# Designing a minibinder for a Komagataeibacter histidine kinase

The target is a histidine kinase from Komagataeibacter.

Target sequence: MTSPARDSADTTDDRLRRHIHDIRGHLSPAMLRADSLASSTDERTREAARDILAALDAATEELSAMRQLLAARRP

Starting binder: FLDEVEEIAEKVKGYPRLQRAMRTAGRAIQDAKQALVDDVREAGDDDPEEVATLREIIRLIESLMRSIIAFMRSIVDYLDENNS

A model of the two together, with the target as the first chain:
């Protein structure tokens, strides 16, 4: 049940939190699947899995940086 | 995808650290997808179970791409509300 008296700041904050939740919802399974490929018997597949995981880790760090920059701007 | 990221990043020129973070995150996600696409192509029919897993990861990354764009647009909206 949503509050009928929600103001703009609460709505924007809810949208940011919802988007971070959605991002984590896609990122976690992608990283889990890529991690399972790191156990492949194929060396090429293991290397690809490590490269994919490194790229996803870099994206995660930048998303955290965006969140920190936004938090510093909150009144 | 990268075109959309750049469009959004141009809207935050007043925040150079944020702009850089957006561009870097977008590049990282695109690089991850490209590595998967390349690996599917290189694997061919050698291991169909692994190809199926790779394709599943691609679908998850495509969903991640959509969520990231929505997040970045939400950041622009937040900043616009605080600048006006």
């Amino acid at each position: 049940m949503t509050s009928p008296a929600r103001d703009s700041a609460d709505t924007t904050d809810d949208r940011l939190r919802r988007h971070i939740h959605d991002i984590r919802g896609h990122l976690s399974p992608a990283m889990l699947r890529a991690d399972s490929l790191a156990s492949s018997t194929d060396e090429r597949t293991r290397e690809a899995a490590r490269d994919i995981l490194a790229a996803l880790d870099a994206a995660t760090e930048e998303l955290s940086a965006m969140r920190q920059l936004l938090a510093a701007r909150r009144p | 995808f990268l075109d959309e990221v750049e469009e959004i990043a141009e809207k935050v020129k007043g925040y150079p650290r944020l702009q850089r973070a957006m561009r870097t995150a977008g590049r990282a996600i695109q690089d991850a997808k490209q590595a998967l696409v390349d690996d599917v192509r290189e694997a061919g029919d050698d291991d169909p179970e692994e190809v199926a897993t790779l394709r599943e990861i691609i679908r998850l990354i495509e969903s991640l791409m959509r969520s990231i764009i929505a997040f970045m647009r939400s950041i622009v909206d937040y900043l616009d509300e605080n600048n006006s």

All structures and binding outcomes here are computed predictions, not measurements.

## Along binder helices 2 and 3

Step 1. What happens on changing Leu18 to Arg in binder helix 2?

Result: The variant ranks far lower than the starting design, which remains the current lead. Leucine rests against target Met66 and Leu69, whereas arginine yields no reliable model of the complex. A charge probably suits this hydrophobic patch poorly.

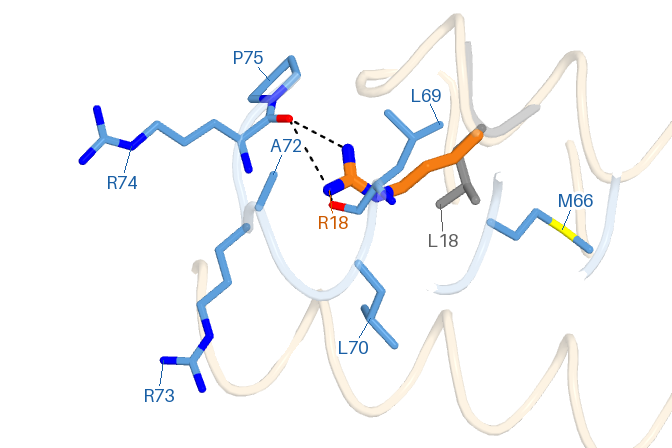
Leu18 to Arg near target Met66 and Leu69, with the old side chain gray, the new one orange and target residues blue. Here and below, any dashes link polar atoms that lie close in one sampled model; only those that persist from model to model count as bonds in the text.

Step 2. How does Glu56 to Trp in binder helix 3 fare?

Result: The predicted effect is negative, so glutamate stays. It lies against target Arg33 and forms a salt bridge with it. With tryptophan, the binder cannot be placed with confidence, perhaps because the ring is too bulky here.

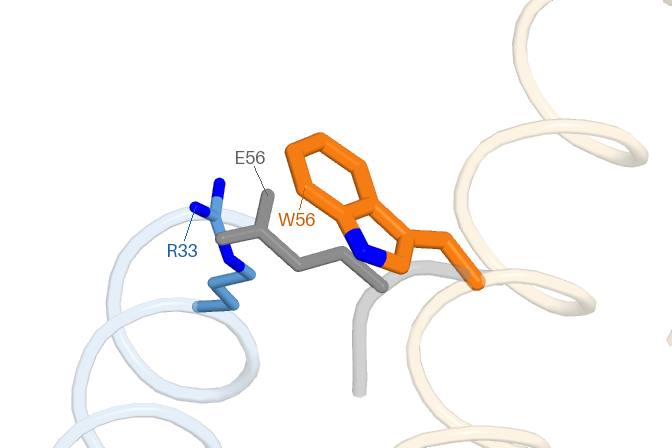
Glu56 to Trp beside target Arg33.

Step 3. What does Ile29 to Val do in binder helix 2?

Result: It ranks lower and is dropped. Isoleucine touches target Ala59, while the valine variant has no dependable predicted placement. Reaching such a small partner may require isoleucine's extra carbon.

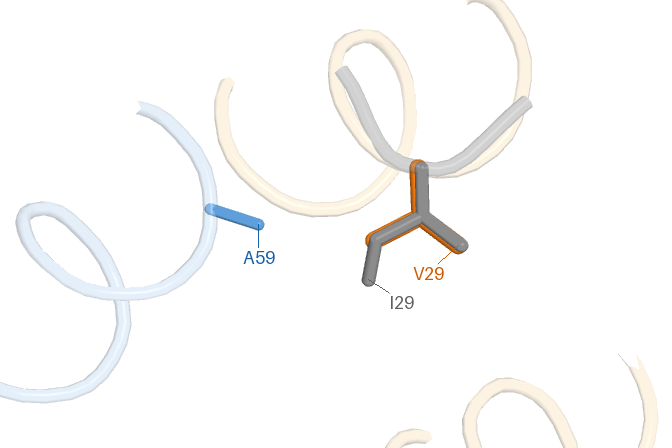
Ile29 to Val opposite target Ala59.

Step 4. What follows from Thr24 to Asn in the same helix?

Result: The design ranks higher and becomes the current lead. Both residues touch target Glu62, but asparagine's amide adds a hydrogen bond to it. Elsewhere, binder Ala70 meets target His19, while binder Ser67 loses its hydrogen bond to target His26, so the gain need not come from the new bond.

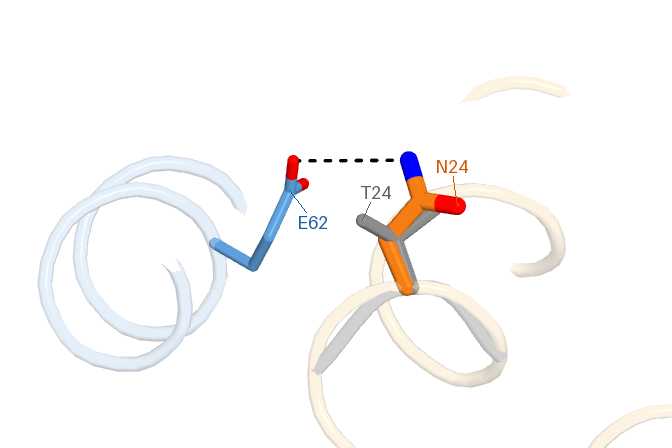
Thr24 to Asn beside target Glu62.

Step 5. How does the binder respond to Ser67 to Tyr in helix 3?

Result: The predicted effect is strongly negative, and serine is retained. Serine sits against target Ile23; with tyrosine, no trustworthy complex emerges. There is probably too little room for an aromatic ring.

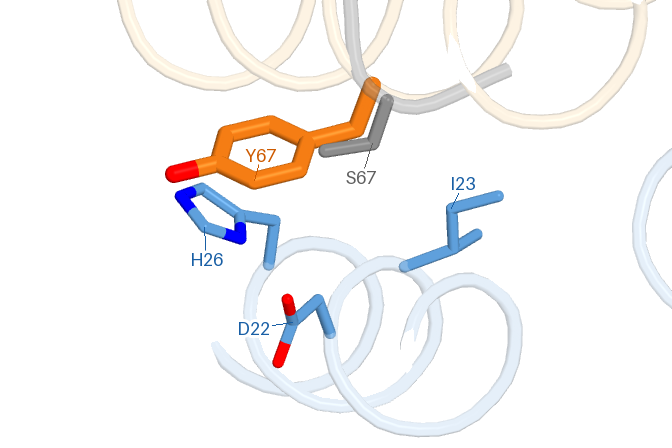
Ser67 to Tyr near target Asp22, Ile23 and His26.

Step 6. What about Leu18 to Val in binder helix 2?

Result: This ranks far lower, so leucine stays. Its contacts with target Met66 and Leu69 give way to an uncertain binding arrangement. Valine is also nonpolar, which suggests that leucine's reach or its greater preference for helices matters too.

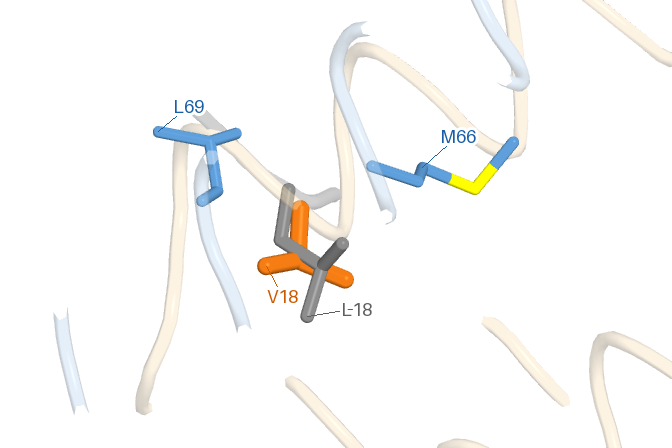
Leu18 to Val facing target Met66 and Leu69.

Step 7. What is the effect of Tyr78 to Asp in binder helix 3?

Result: The variant ranks lower and is set aside. Tyrosine spans target Thr12, Leu16 and Leu70, but aspartate reaches only Thr12. A short, charged side chain is probably a poor substitute for a ring covering the leucines.

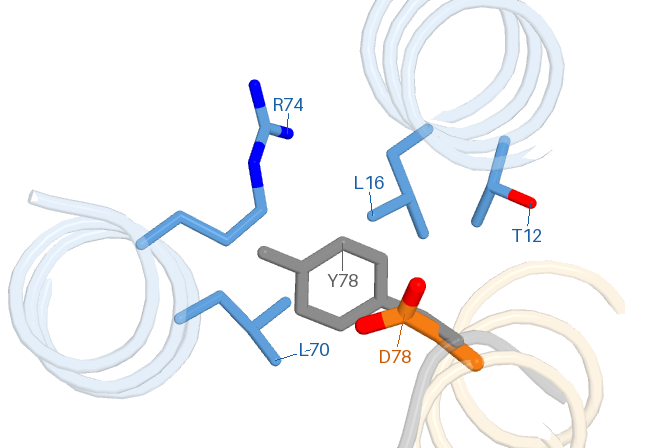
Tyr78 to Asp near target Thr12, Leu16 and Leu70.

Step 8. How do Ala21 to Thr and Ala25 to Val fare together in binder helix 2?

Result: Their predicted effect is negative, and both alanines stay. Binder residue 21 keeps target Met66 and adds Glu62; binder residue 25 keeps target Glu62 and adds Leu63 and Met66. However, binder Leu18 loses target Leu69. The branched side chains may disturb the helix's fit, though neither edit can be blamed individually.

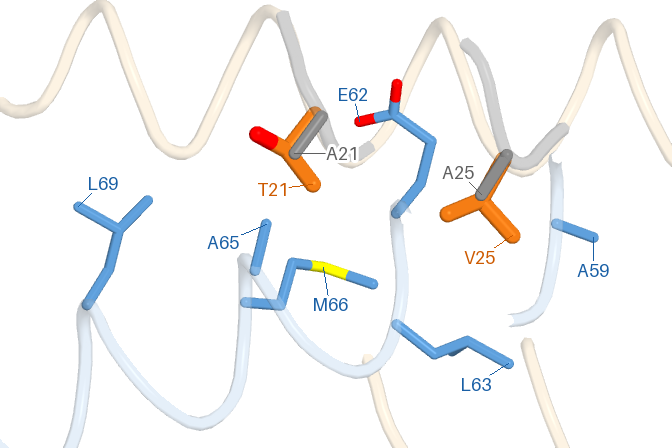
Ala21 to Thr and Ala25 to Val near target Glu62, Leu63 and Met66.

## The target's helices and their connecting loop

Step 9. What comes of Leu36 to Ala in binder helix 2?

Result: The predicted effect is positive, making this the current lead. Alanine keeps leucine's contact with target Ile52. Binder Ala32 now meets target Leu56, binder Asp39 hydrogen-bonds to target Thr45, and binder Glu42 touches target Arg44, although binder Tyr15 loses its hydrogen bond to target Arg73. The smaller residue may let this end of the helix settle closer.

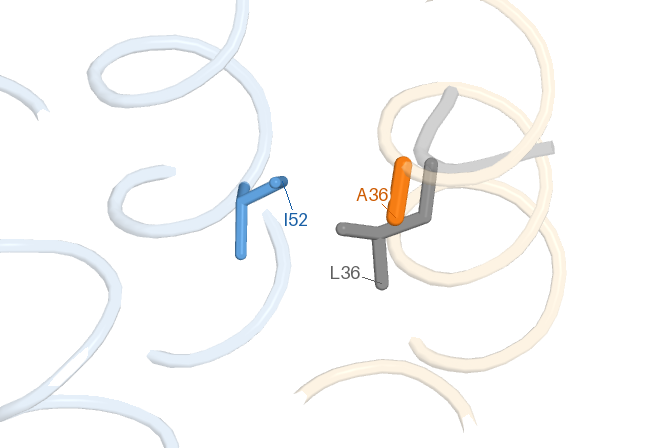
Leu36 to Ala beside target Ile52.

Step 10. What happens with Ile68 to Val plus Phe71 to Tyr in binder helix 3?

Result: The pair ranks higher, and both edits join the current lead. Valine retains target Ile23 and Leu63. Tyrosine, like phenylalanine, nestles among target Leu16, His19, Ile20, Ile23, Leu63 and Met66, but it loses Leu70. Binder Ser67 gains target Asp22, and binder Tyr78 gains target Arg74, while other contacts disappear. These shifts neither clearly explain the gain nor assign it to one edit.

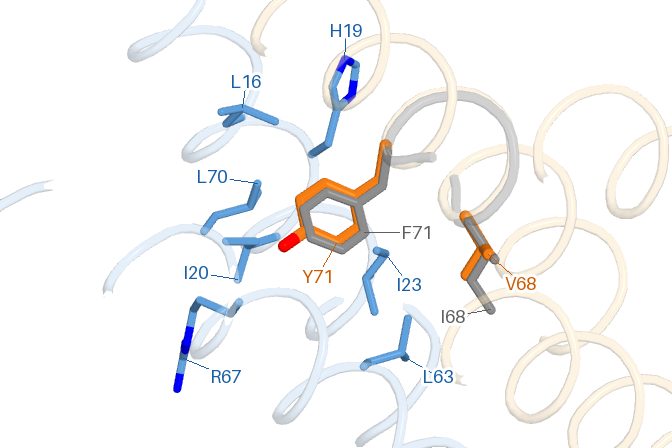
Ile68 to Val and Phe71 to Tyr among target Leu16, His19, Ile20, Ile23 and Leu63.

Step 11. How does Asp39 to Arg in binder helix 2 compare?

Result: It ranks higher and is carried into the current lead. Arginine keeps aspartate's contact with target Ala48, forms a salt bridge with Asp42 in the target's loop, and hydrogen-bonds to target Thr45. Pairing with the acidic loop residue plausibly outweighs lying against the like-charged target Arg44.

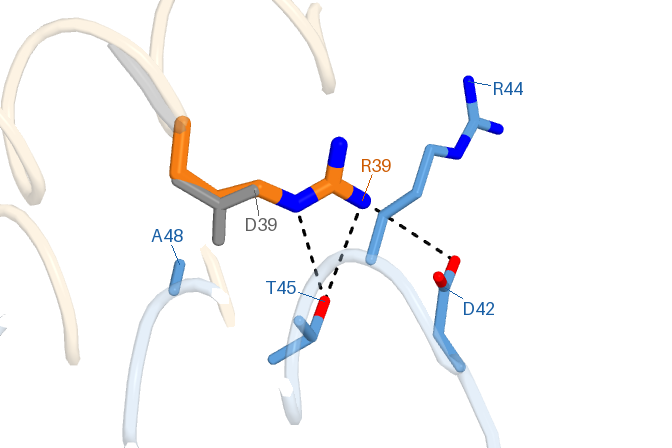
Asp39 to Arg near target Asp42, Arg44, Thr45 and Ala48.

Step 12. What if Ala32 to Leu in binder helix 2 accompanies Leu54 to Ile in helix 3?

Result: The combination ranks lower, and neither edit is kept. Binder residue 32 touches target Ala55 as well as Leu56, while binder residue 54 stays on target Leu37. Farther away, binder Leu18 loses target Met66 and Leu69. Added bulk may tilt helix 2, but the edits are not tested separately.

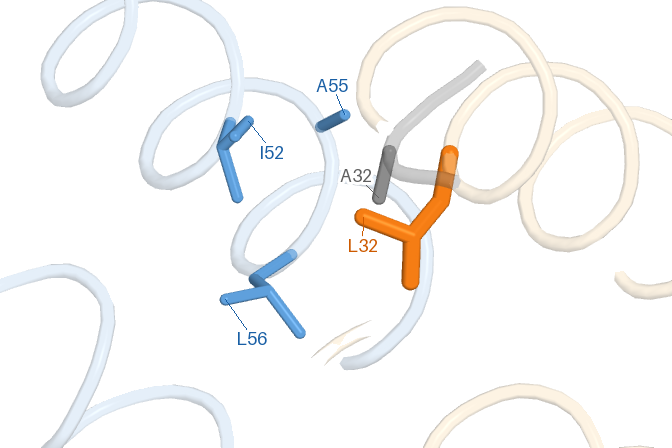
Ala32 to Leu near target Ile52, Ala55 and Leu56.

## Across the target's helical face

Step 13. What does Ala70 to Met do in binder helix 3?

Result: The ranking is about the same, and alanine stays. Either residue touches target His19, and the longer methionine finds no additional partner.

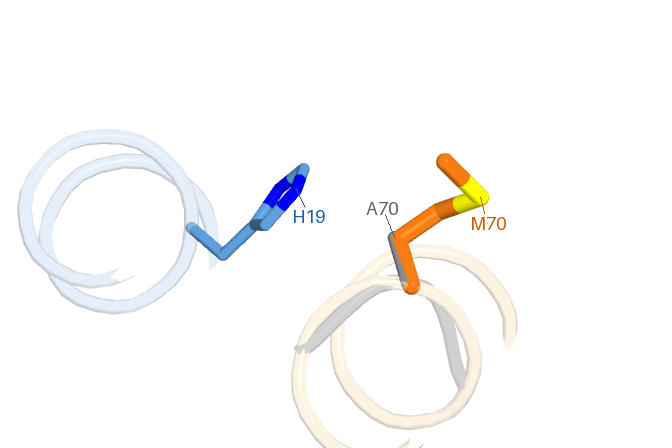
Ala70 to Met beside target His19.

Step 14. How does Glu56 to Gln in that helix turn out?

Result: The predicted effect is neutral, leaving the current lead unchanged. Glutamate by now touches target Arg33 without a salt bridge; glutamine keeps the contact and adds a hydrogen bond. A negative charge appears unnecessary here.

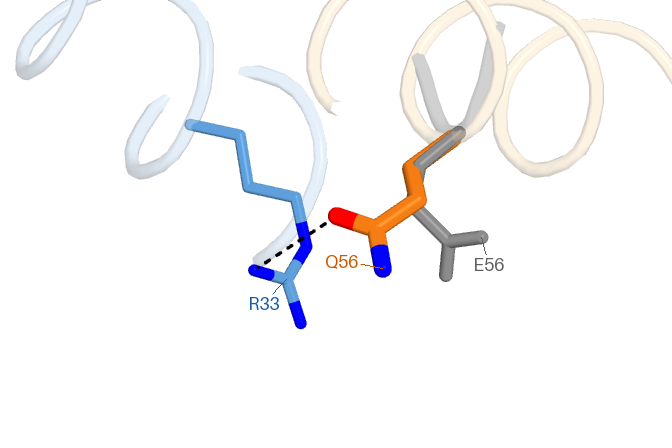
Glu56 to Gln next to target Arg33.

Step 15. What follows from Tyr78 to Phe in binder helix 3?

Result: The two rank roughly level, so tyrosine remains. Both rings contact target Thr12, Leu16, Leu70 and Arg74, although binder Leu79 and Asn83 lose target Arg73. Taken with the aspartate variant, this suggests that the ring matters more than its hydroxyl.

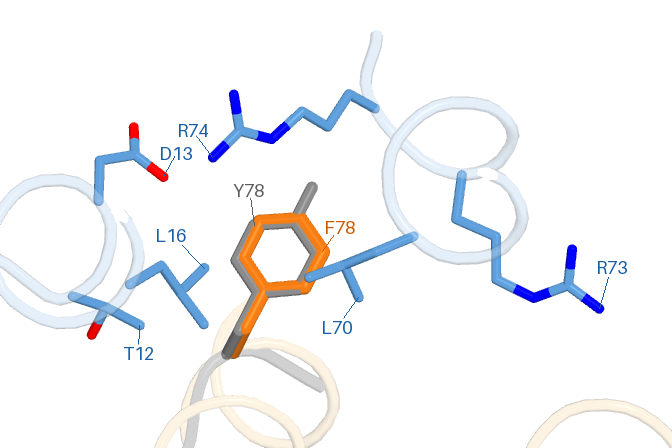
Tyr78 to Phe among target Thr12, Leu16, Leu70 and Arg74.

Step 16. What about Ile75 to Leu, a turn earlier on the binder?

Result: Little changes in the ranking, and isoleucine is kept. Leucine preserves the contacts with target Met66 and Leu70 and adds Leu16. This hydrophobic patch seems to accept either shape.

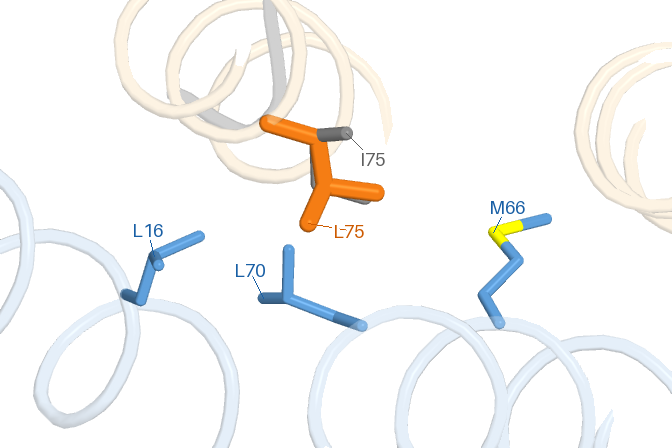
Ile75 to Leu facing target Leu16, Met66 and Leu70.

Step 17. How do Asn24 to Gly in binder helix 2 and Asn83 to Leu in the binder's tail fare together?

Result: Their predicted effect is about neutral, and neither is adopted. Glycine loses the hydrogen bond to target Glu62 and only grazes it. Leucine lies against target Arg73 in place of asparagine's hydrogen bond. Neither bond looks essential, though the edits could offset each other.

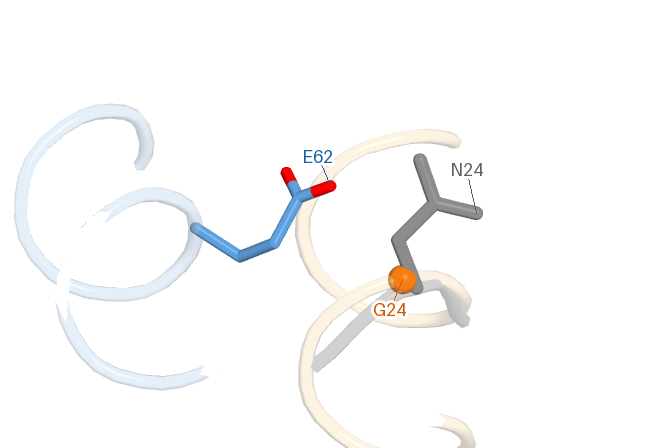
Asn24 to Gly opposite target Glu62.

Step 18. What happens when the binder combines Asn24 to Asp with Tyr78 to Phe?

Result: The variant ranks alongside the current lead and does not replace it. Aspartate still touches target Glu62 but trades the hydrogen bond for a close approach of like charges. Phenylalanine keeps target Leu16, Leu70 and Arg74 while losing Thr12. The contacts do not explain why the expected repulsion costs so little.

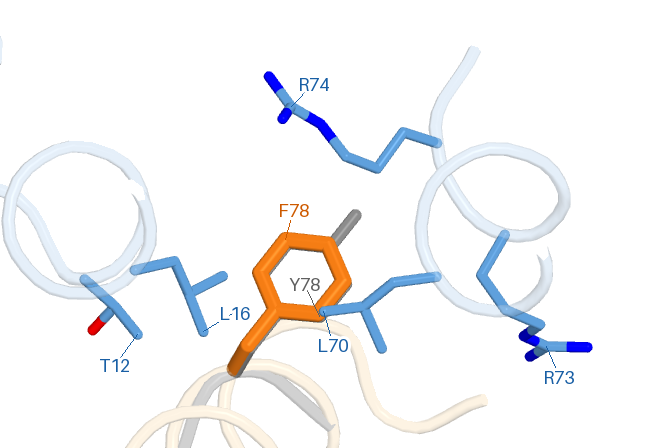
Tyr78 to Phe near target Leu16, Leu70 and Arg74.

Step 19. What is the effect of Ser67 to Trp in binder helix 3?

Result: It ranks far lower and is dropped. Serine touches target Asp22 and Ile23; tryptophan keeps Asp22 but leaves Ile23 for target His26, to which it hydrogen-bonds. Farther along, binder Ala70, Ser74 and Asp77 lose target His19, Leu16 and Arg15, respectively. A large ring probably pushes this stretch of helix away, which would also fit the tyrosine result.

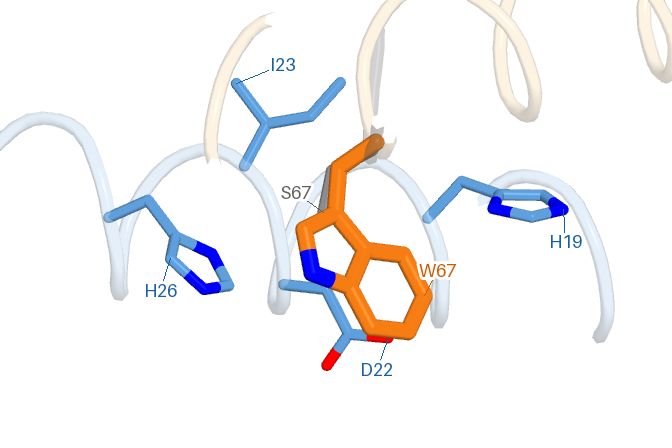
Ser67 to Trp near target His19, Asp22, Ile23 and His26.

## The whole interface

The best design overall comes from step 11 and carries Thr24 to Asn, Leu36 to Ala, Asp39 to Arg, Ile68 to Val and Phe71 to Tyr. It ranks far higher than the start, and its interface is predicted with confidence.

Final binder: FLDEVEEIAEKVKGYPRLQRAMRNAGRAIQDAKQAAVDRVREAGDDDPEEVATLREIIRLIESLMRSVIAYMRSIVDYLDENNS

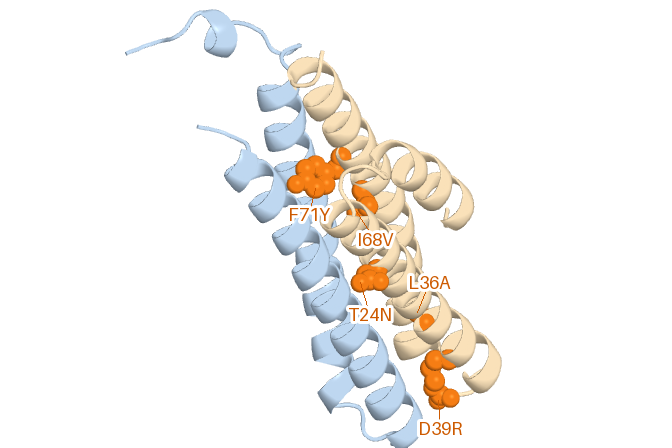
The final complex, with the target pale blue, the binder pale orange and side chains that differ from the start as orange spheres.

The predictions favor a largely hydrophobic face on binder helices 2 and 3. Binder Leu18 covers target Met66 and Leu69, and binder Ile29 reaches target Ala59. Binder Val68 and Tyr71, favored as a pair, sit around target Ile23. Near target Leu70, binder position 75 accepts isoleucine or leucine, and position 78 prefers an aromatic ring to aspartate.

Small side chains are favored at binder positions 36 and 67, and less certainly at 21, 25 and 32, which change only in paired edits. Arginine at binder position 39 complements target Asp42. Binder positions 24, 70 and 83 appear more tolerant, and 56 takes glutamate or glutamine.

On the binder, the predictions argue against shortening Leu18 or Ile29, putting arginine at 18 or aspartate at 78, and placing large rings at 56 or 67. A new local contact may be worth little if the rest of the helix loses its fit.